# Side-chain substitutions in a minibinder against a YpoC family protein

A phenylalanine displayed on a loop marked one end of the binding site on the target, a YpoC family protein from Bacillaceae. From there the site ran across a helical surface of mixed charged, polar and hydrophobic residues. The binder was a 63-residue minibinder of two helices joined by a loop.

Target sequence: MSEMKVPIPFQRTPFYEKDEHFTMQKKTMLESVISCYFYYDMLFYLQEYQDTPWRERKKNVPPLFEHYKEQIQGIDVHFQQRDRKKAKAPMIEMIALLITTVYWTNEKPVATLTNVEKDIIDLPYTPFNIGERLAFILQTPDHYHSFIQVKSLFEEAEKVFFRMVAKERL

Starting binder sequence: MTIEEEIEMVIDLIEEAKEFLRQVQEDDPYVDSEEDRKFKTKMLKSMIKTSIKILKRLLKELQ

Computed backbone of the complex, before any changes:
């Protein structure tokens, strides 16, 4: 059993609690990220990595946007039904995916979640006011206003990513 | 994204945050406690201020 402790830098609610464990994934990149928040980033921290997906951003970031688009309508239904409890888990998944997407757009792994809302500001390719917006959604992931922010952040992140790709042609 | 599109998006963010702030201060069922209300109020006011600063910068770049 190749069970590993979630590294201390990643022990941040709502993603991971103290003394949580994760296992090596024999899945696609996308499936691994979905089933295990920050999977590749944690393995990189632990020096147990095989892959560094952020170094191939043109290949590995677009599937993250596509997964968001596939999931968002289901979350919208939960909020329309005012079912805060059913919305919480998929919102946490989307927030983890958003953080991963912004970091990998910048060709960097997530190194730590401890002060991620402050650290993320230093990245050159981000949505507007990412630090304060991320701090809000991390504190209140099951709030309707957080859902609206997550949608807006993903749309902005996608525009930022593809503008960057268009400019790299030379 | 063009400068004009960025300006429109930031204006939308400001308007959204102002409406959230009104709801948090009045009748938002997602406010869990007075401490939560104070946190959300502080955050939304700060987000509005930051977004106005961004808007001013974008308007200067448009010139």
């Amino acid at each position: 059993m190749s069970e590993m402790k979630v590294p201390i830098p990643f022990q941040r609610t709502p993603f991971y609690e103290k003394d949580e464990h994760f296992t090596m994934q024999k899945k696609t990149m996308l499936e691994s990220v979905i089933s295990c928040y920050f999977y590749y980033d944690m393995l990189f921290y632990l020096q147990e990595y095989q892959d560094t997906p952020w170094r191939e951003r043109k290949k590995n970031v677009p599937p993250l946007f596509e997964h968001y688009k596939e999931q968002i309508q289901g979350i919208d239904v939960h909020f329309q039904q005012r079912d805060r409890k059913k919305a919480k888990a998929p919102m946490i998944e989307m927030i983890a995916l958003l953080i991963t997407t912004v970091y990998w757009t910048n060709e960097k792994p997530v190194a730590t979640l401890t002060n991620v809302e402050k650290d993320i500001i230093d990245l050159p390719y981000t949505p507007f006011n990412i630090g304060e917006r991320l701090a809000f959604i991390l504190q209140t992931p099951d709030h309707y206003h957080s859902f609206i922010q997550v949608k807006s952040l993903f749309e902005e992140a996608e525009k930022v990513f593809f503008r960057m790709v268009a400019k790299e042609r030379l | 994204m063009t400068i004009e599109e960025e300006i429109e998006m930031v204006i939308d963010l400001i308007e959204e945050a102002k409406e959230f702030l009104r709801q948090v201060q009045e009748d938002d069922p997602y406010v869990d406690s007075e401490e939560d209300r104070k946190f959300k109020t502080k955050m939304l006011k700060s987000m509005i201020k930051t977004s106005i600063k961004i808007l001013k910068r974008l308007l200067k770049e448009l010139q």

All structures and changes in binding were predicted by computation, and none was confirmed by measurement.

In the starting model, the binder's first helix ran from target F128 towards H145, its loop met R84, and its second helix returned across F136, E132 and N129. Substitutions always refer to the binder, and residues numbered above 63 belong to the target. Each mutant was built from and compared with the best design so far, termed the parent.

## K40F

Set against the parent, K40F was predicted to be a far weaker binder. K40, in the second helix, had rested against target F136, T140 and H143, and phenylalanine kept the same neighbours. Binder Y30 and F39 gained contacts, but E16 lost target I148 and Q149, and M43 lost E132. A rigid ring in place of a flexible, charged chain may have shifted the seating of both helices. K40 was retained.

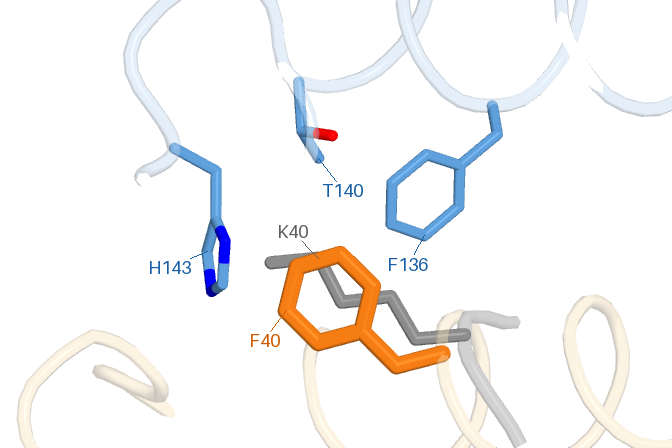
K40F beside target F136, T140 and H143, with the old side chain in gray, the new one in orange and target residues in blue. Throughout, dashed lines are the polar contacts of just the one model drawn; the text goes by what most predictions agree on, which may be fewer bonds.

## L13M+D32S+L44H

Under L13M+D32S+L44H, interaction with the target was expected to be strongly disfavoured. In the parent, L13 in the first helix had met target F128 and R133, D32 in the loop had formed a salt bridge with R84, and L44 in the second helix had covered F136. The mutant could not be placed reliably on the target. Removing a charge or making a hydrophobic contact polar could each have been costly, but the effects were not separable.

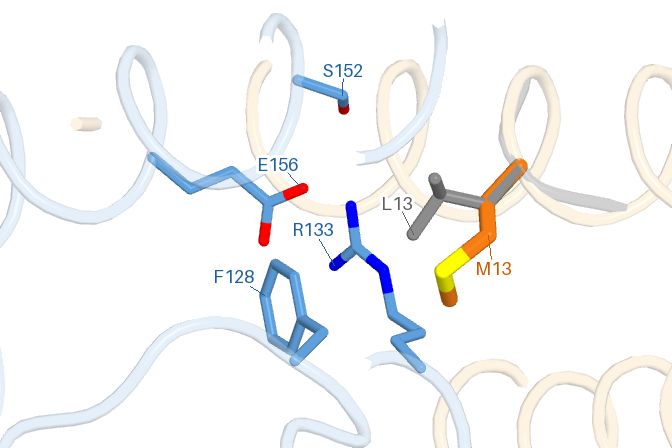
L13M, overlaid on the parent's pose, with target F128, R133, S152 and E156.

## V10A

In the presence of V10A, modelled binding appeared essentially unaffected. Alanine at this first-helix position still reached target F128. Some contacts were lost, including the salt bridge from binder E6 to R163, while M47 gained R133 and S51 gained F128. The extra bulk of valine seemed dispensable, but without an improvement the parent stood.

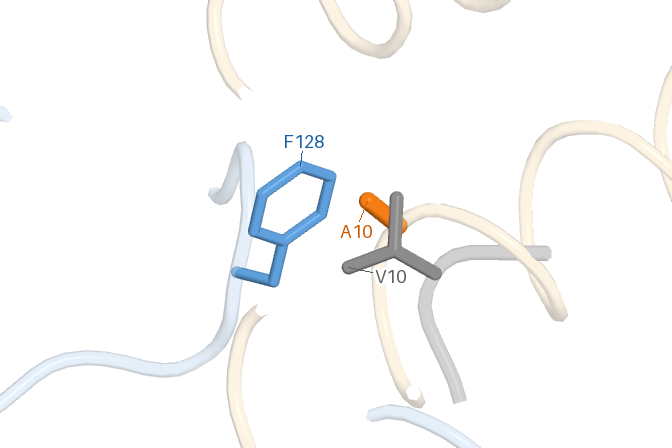
V10A next to target F128.

## L58N

For the complex, L58N was computed to be an affinity-reducing change. L58, near the end of the second helix, had only grazed target F128, and asparagine made no lasting contact. Binder M1 also lost K159, and the salt bridge to target R163 passed from E6 to E5. A short polar residue with a low helical propensity may have unsettled this end of the binder, and it was not kept.

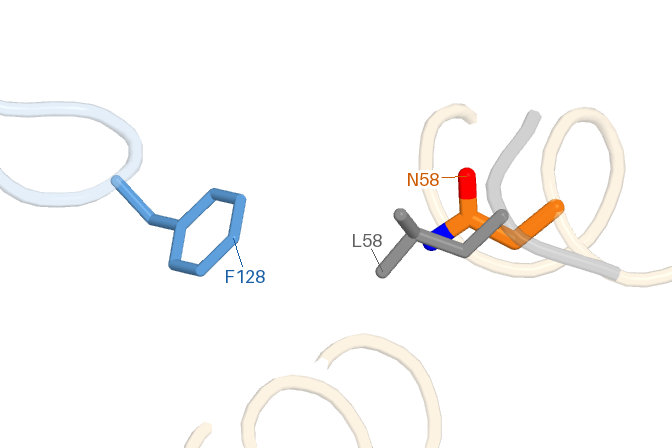
L58N and target F128.

## E16Y

Compared with the parent, E16Y was modelled as a much weaker binder. E16, in the first helix, had lain against target I148 and hydrogen-bonded to Q149. Tyrosine kept neither interaction and found no stable replacement, while binder M43 lost E132. The large ring was probably a poor fit for the available space, and the parent was unchanged.

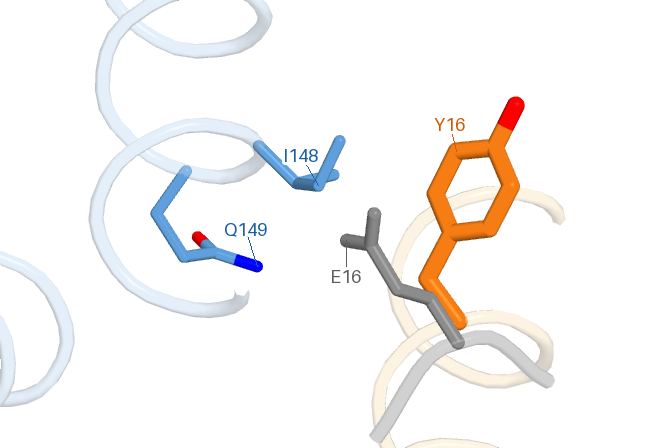
E16Y with target I148 and Q149.

## L58D

With L58D, interaction with the target was predicted to be disfavoured. Aspartate gave up the faint contact with target F128, binder I54 also parted from that ring, and the salt bridge between E6 and R163 disappeared. Together with L58N, this suggested that short polar side chains were ill suited to the edge of the hydrophobic cluster around F128.

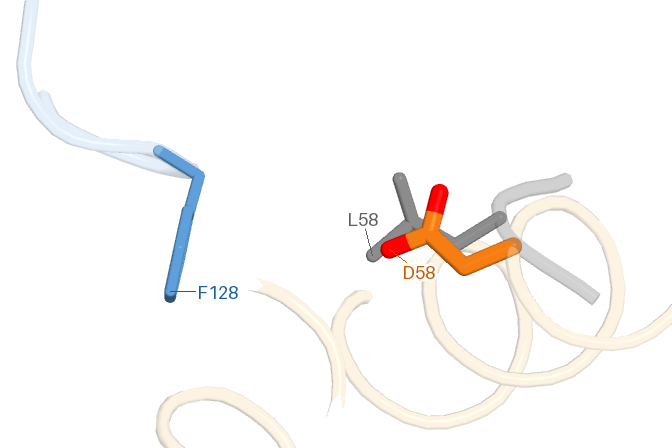
L58D and target F128.

## S51D

In the presence of S51D, computed binding appeared enhanced. S51, in the second helix, had scarcely reached target N129, whereas aspartate formed a hydrogen bond with it. A carboxylate extends further than a serine hydroxyl and is a good hydrogen-bond acceptor, which plausibly accounted for the gain. This mutant became the parent.

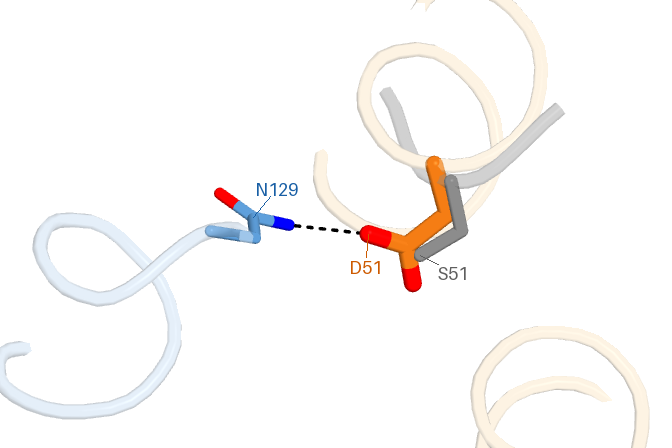
S51D beside target N129.

## L13F

L13F was predicted to be a strongly affinity-reducing change. Leucine had rested on target R133, and phenylalanine kept that contact while adding E156. The contacts alone did not explain the decline, although an aromatic ring may have been too bulky between these charged side chains. L13 was retained.

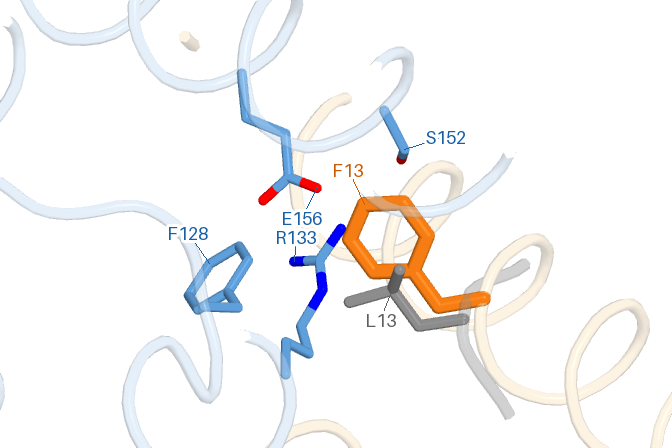
L13F among target F128, R133, S152 and E156.

## D32N

Set against the parent, D32N was a far weaker binder in the prediction. The salt bridge from this loop position to target R84 gave way to a marginal contact, and a new contact between binder M47 and R133 did not compensate. Because asparagine is close to aspartate in size but neutral, the result pointed to the negative charge as the important feature. D32 stayed in place.

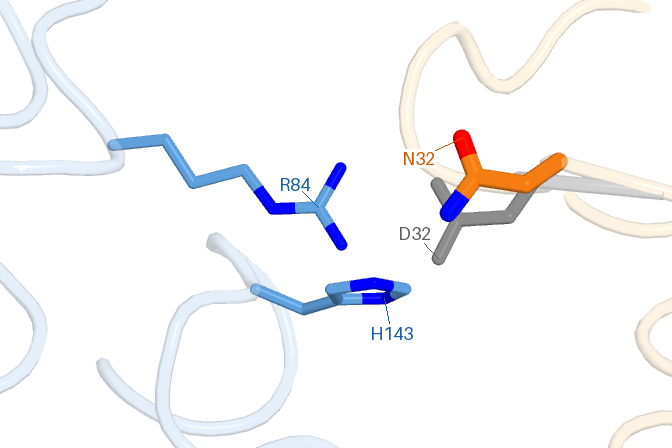
D32N with target R84 and H143.

## M1E+L13E+Q23S

Under M1E+L13E+Q23S, association with the target was expected to be disfavoured. The binder's N-terminal residue lost target K159, and shortening Q23 in the first helix removed its hydrogen bond to H145. E13 added a salt bridge to its contact with R133, but lay close to the like charge of target E156. Elsewhere, binder E16 and M47 gained hydrogen bonds, while Y30 lost contacts with F79 and H143. The losses and possible repulsion seemed to outweigh the gains, though no single substitution could be blamed. None was kept.

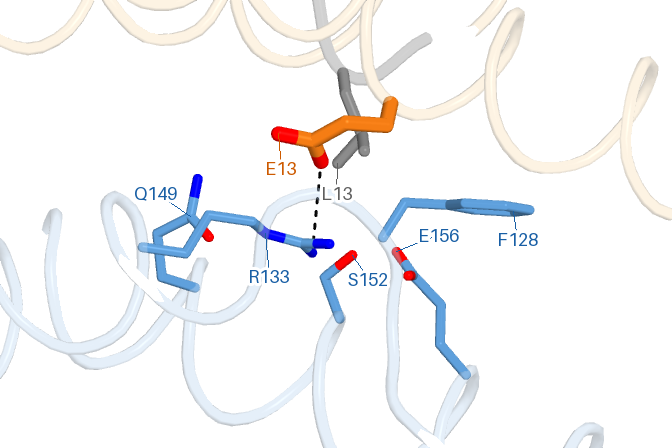
L13E among target F128, R133, Q149, S152 and E156.

## E16M

With E16M present, predicted binding appeared enhanced. Methionine surrendered the hydrogen bond to target Q149 and only brushed R133, I148, Q149 and S152. The binder's loop contacts also changed, as D28 released H145 and Y30 moved onto it from F79 and R84, while M47 gained R133. These exchanges gave no clear explanation. A flexible, neutral chain may have been easier to bury than glutamate and easier to accommodate than tyrosine. The parent now carried E16M+S51D.

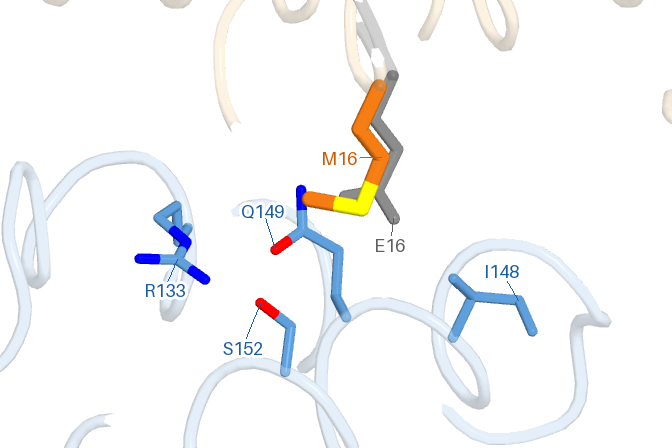
E16M with target R133, I148, Q149 and S152.

## L13I+D36S+D51Y

For the complex, L13I+D36S+D51Y was computed to reduce affinity sharply, and no dependable binding mode emerged. In the parent, L13 had contacted target R133, D36 in the second helix had lightly met T140 and H143, and D51 had hydrogen-bonded to N129. Replacing the beneficial D51 with a bulky ring was one plausible cause, but the other substitutions could also have contributed. The set was discarded.

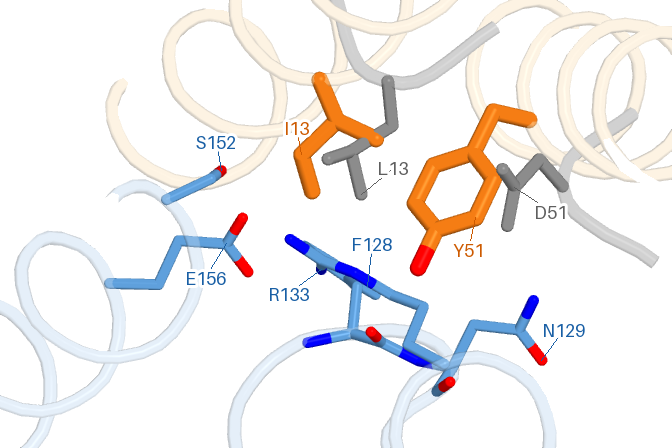
L13I and D51Y with target F128, N129, R133, S152 and E156.

## M47A

Relative to the parent, M47A was predicted to be a much weaker binder. M47, midway along the second helix, had spanned target E132, R133 and F136, and its truncation alone left the binder without a well-defined position on the target. Methionine can fit against both an aromatic ring and the aliphatic stems of charged residues, so it probably served as a central anchor that alanine was too short to replace.

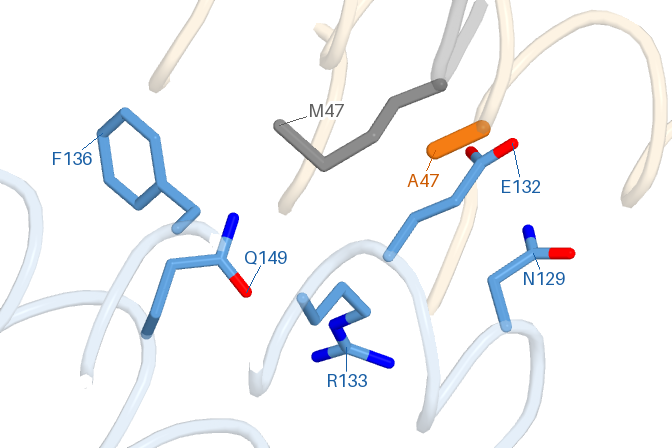
M47A with target N129, E132, R133, F136 and Q149.

## L58K

Under L58K, interaction with the target was expected to be largely unaffected. Lysine lay against target F128 more fully than leucine had, binder L13 also gained that ring, and Y30 exchanged its H145 contact for a backbone hydrogen bond to H143. The long aliphatic stem and helical preference of lysine may have supplied what asparagine and aspartate lacked. The parent kept L58.

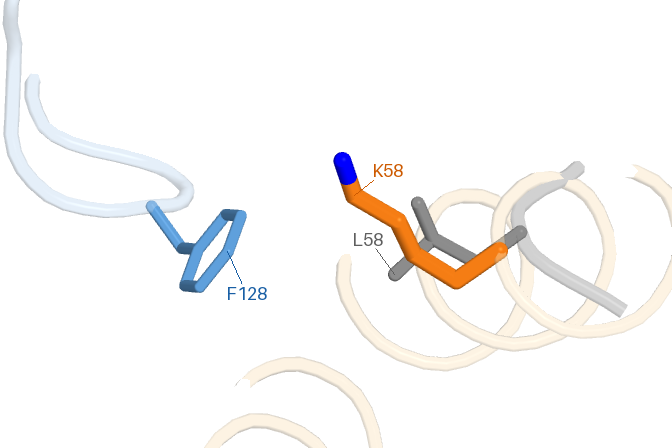
L58K beside target F128.

## F20M

In the presence of F20M, modelled binding appeared about the same. F20, in the first helix, had contacted target H145, I148 and Q149, whereas methionine met F136, H145 and I148. Binder M16, F39 and K40 gained contacts, and Y30 lost H145. The position seemed to accept hydrophobic bulk with or without a ring, and the substitution was not carried forward.

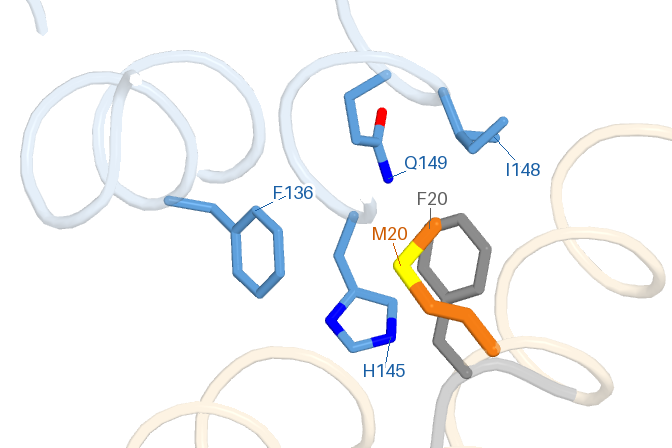
F20M with target F136, H145, I148 and Q149.

## L13Y

L13Y was an affinity-reducing change in the model. Tyrosine preserved the contact with target R133, extended to S152 and E156, and hydrogen-bonded to the latter. Binder M16 and D28 also gained contacts, while Y30 traded H145 for R84. The added contacts did not account for the outcome. As with phenylalanine, the ring may have crowded the interface, with the hydrogen bond perhaps offsetting part of the cost. Leucine was again retained.

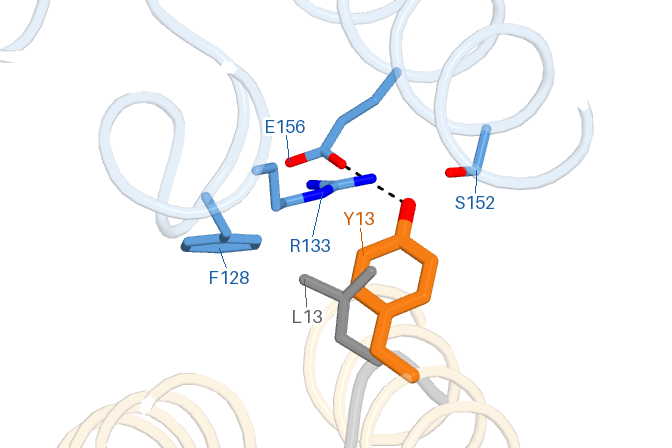
L13Y among target F128, R133, S152 and E156.

## A17H+P29Q+M43A

Set against the parent, A17H+P29Q+M43A was predicted to be a stronger binder. Neither A17 in the first helix nor P29 in the loop had engaged the target consistently. H17 now leaned on target R133 and hydrogen-bonded to Q149, while Q29 hydrogen-bonded to R82. In the second helix, A43 gave up E132 and only skimmed F136, but M47 and I54 gained contacts with N129, as did L58 with F128. The new polar interactions offered a plausible explanation, although no substitution was tested alone. All three entered the parent.

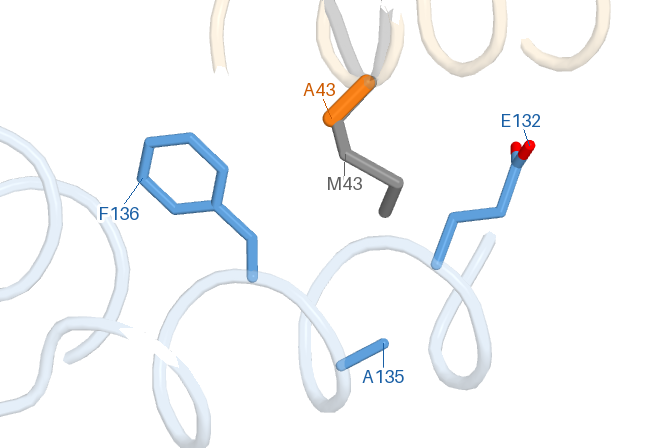
M43A with target E132, A135 and F136.

## L58F

Under L58F, the computed interaction with the target was essentially unaffected. Phenylalanine lay against target F128 as leucine had, and binder M9 lost E156. Pairing aromatic rings apparently offered no advantage over the aliphatic contact, so the parent stood.

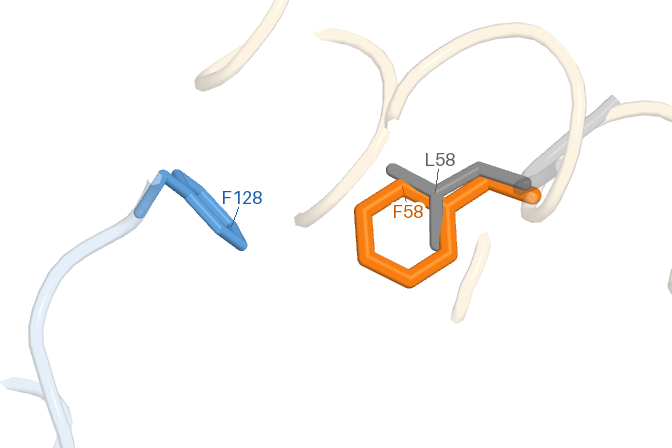
L58F next to target F128.

## The final design and the preferences of the site

The best design was E16M+A17H+P29Q+M43A+S51D. It was predicted to bind far better than the starting design, with a confidently modelled interface.

Final binder sequence: MTIEEEIEMVIDLIEMHKEFLRQVQEDDQYVDSEEDRKFKTKALKSMIKTDIKILKRLLKELQ

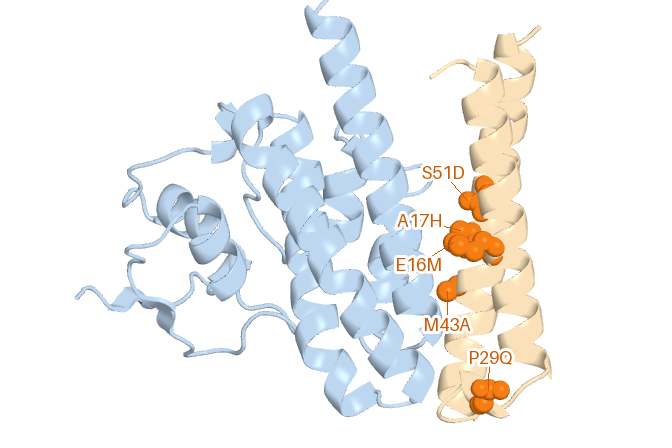
The final complex, with the target in pale blue, the binder in pale orange and side chains that differ from the start as orange spheres.

At the centre of the interface, the predictions favoured methionine at binder position 47, lying across target E132, R133 and F136. They also favoured aspartate at 32 for the salt bridge to R84, aspartate at 51 for the hydrogen bond to N129, and lysine over phenylalanine at 40, beside F136 and H143. Along the first helix, leucine was preferred at 13 and methionine at 16, while either phenylalanine or methionine served at 20. H17 and Q29, which reached target Q149 and R82, were supported only as a set with A43.

The surroundings of target F128 were more permissive, accepting valine or alanine at binder position 10 and leucine, lysine or phenylalanine at 58. The predictions argued against short polar residues at 58, a neutral amide at 32 and truncation at 47. They also disfavoured the aromatic rings tried at 13, 16 and 40, even where a ring kept or added contacts with the target.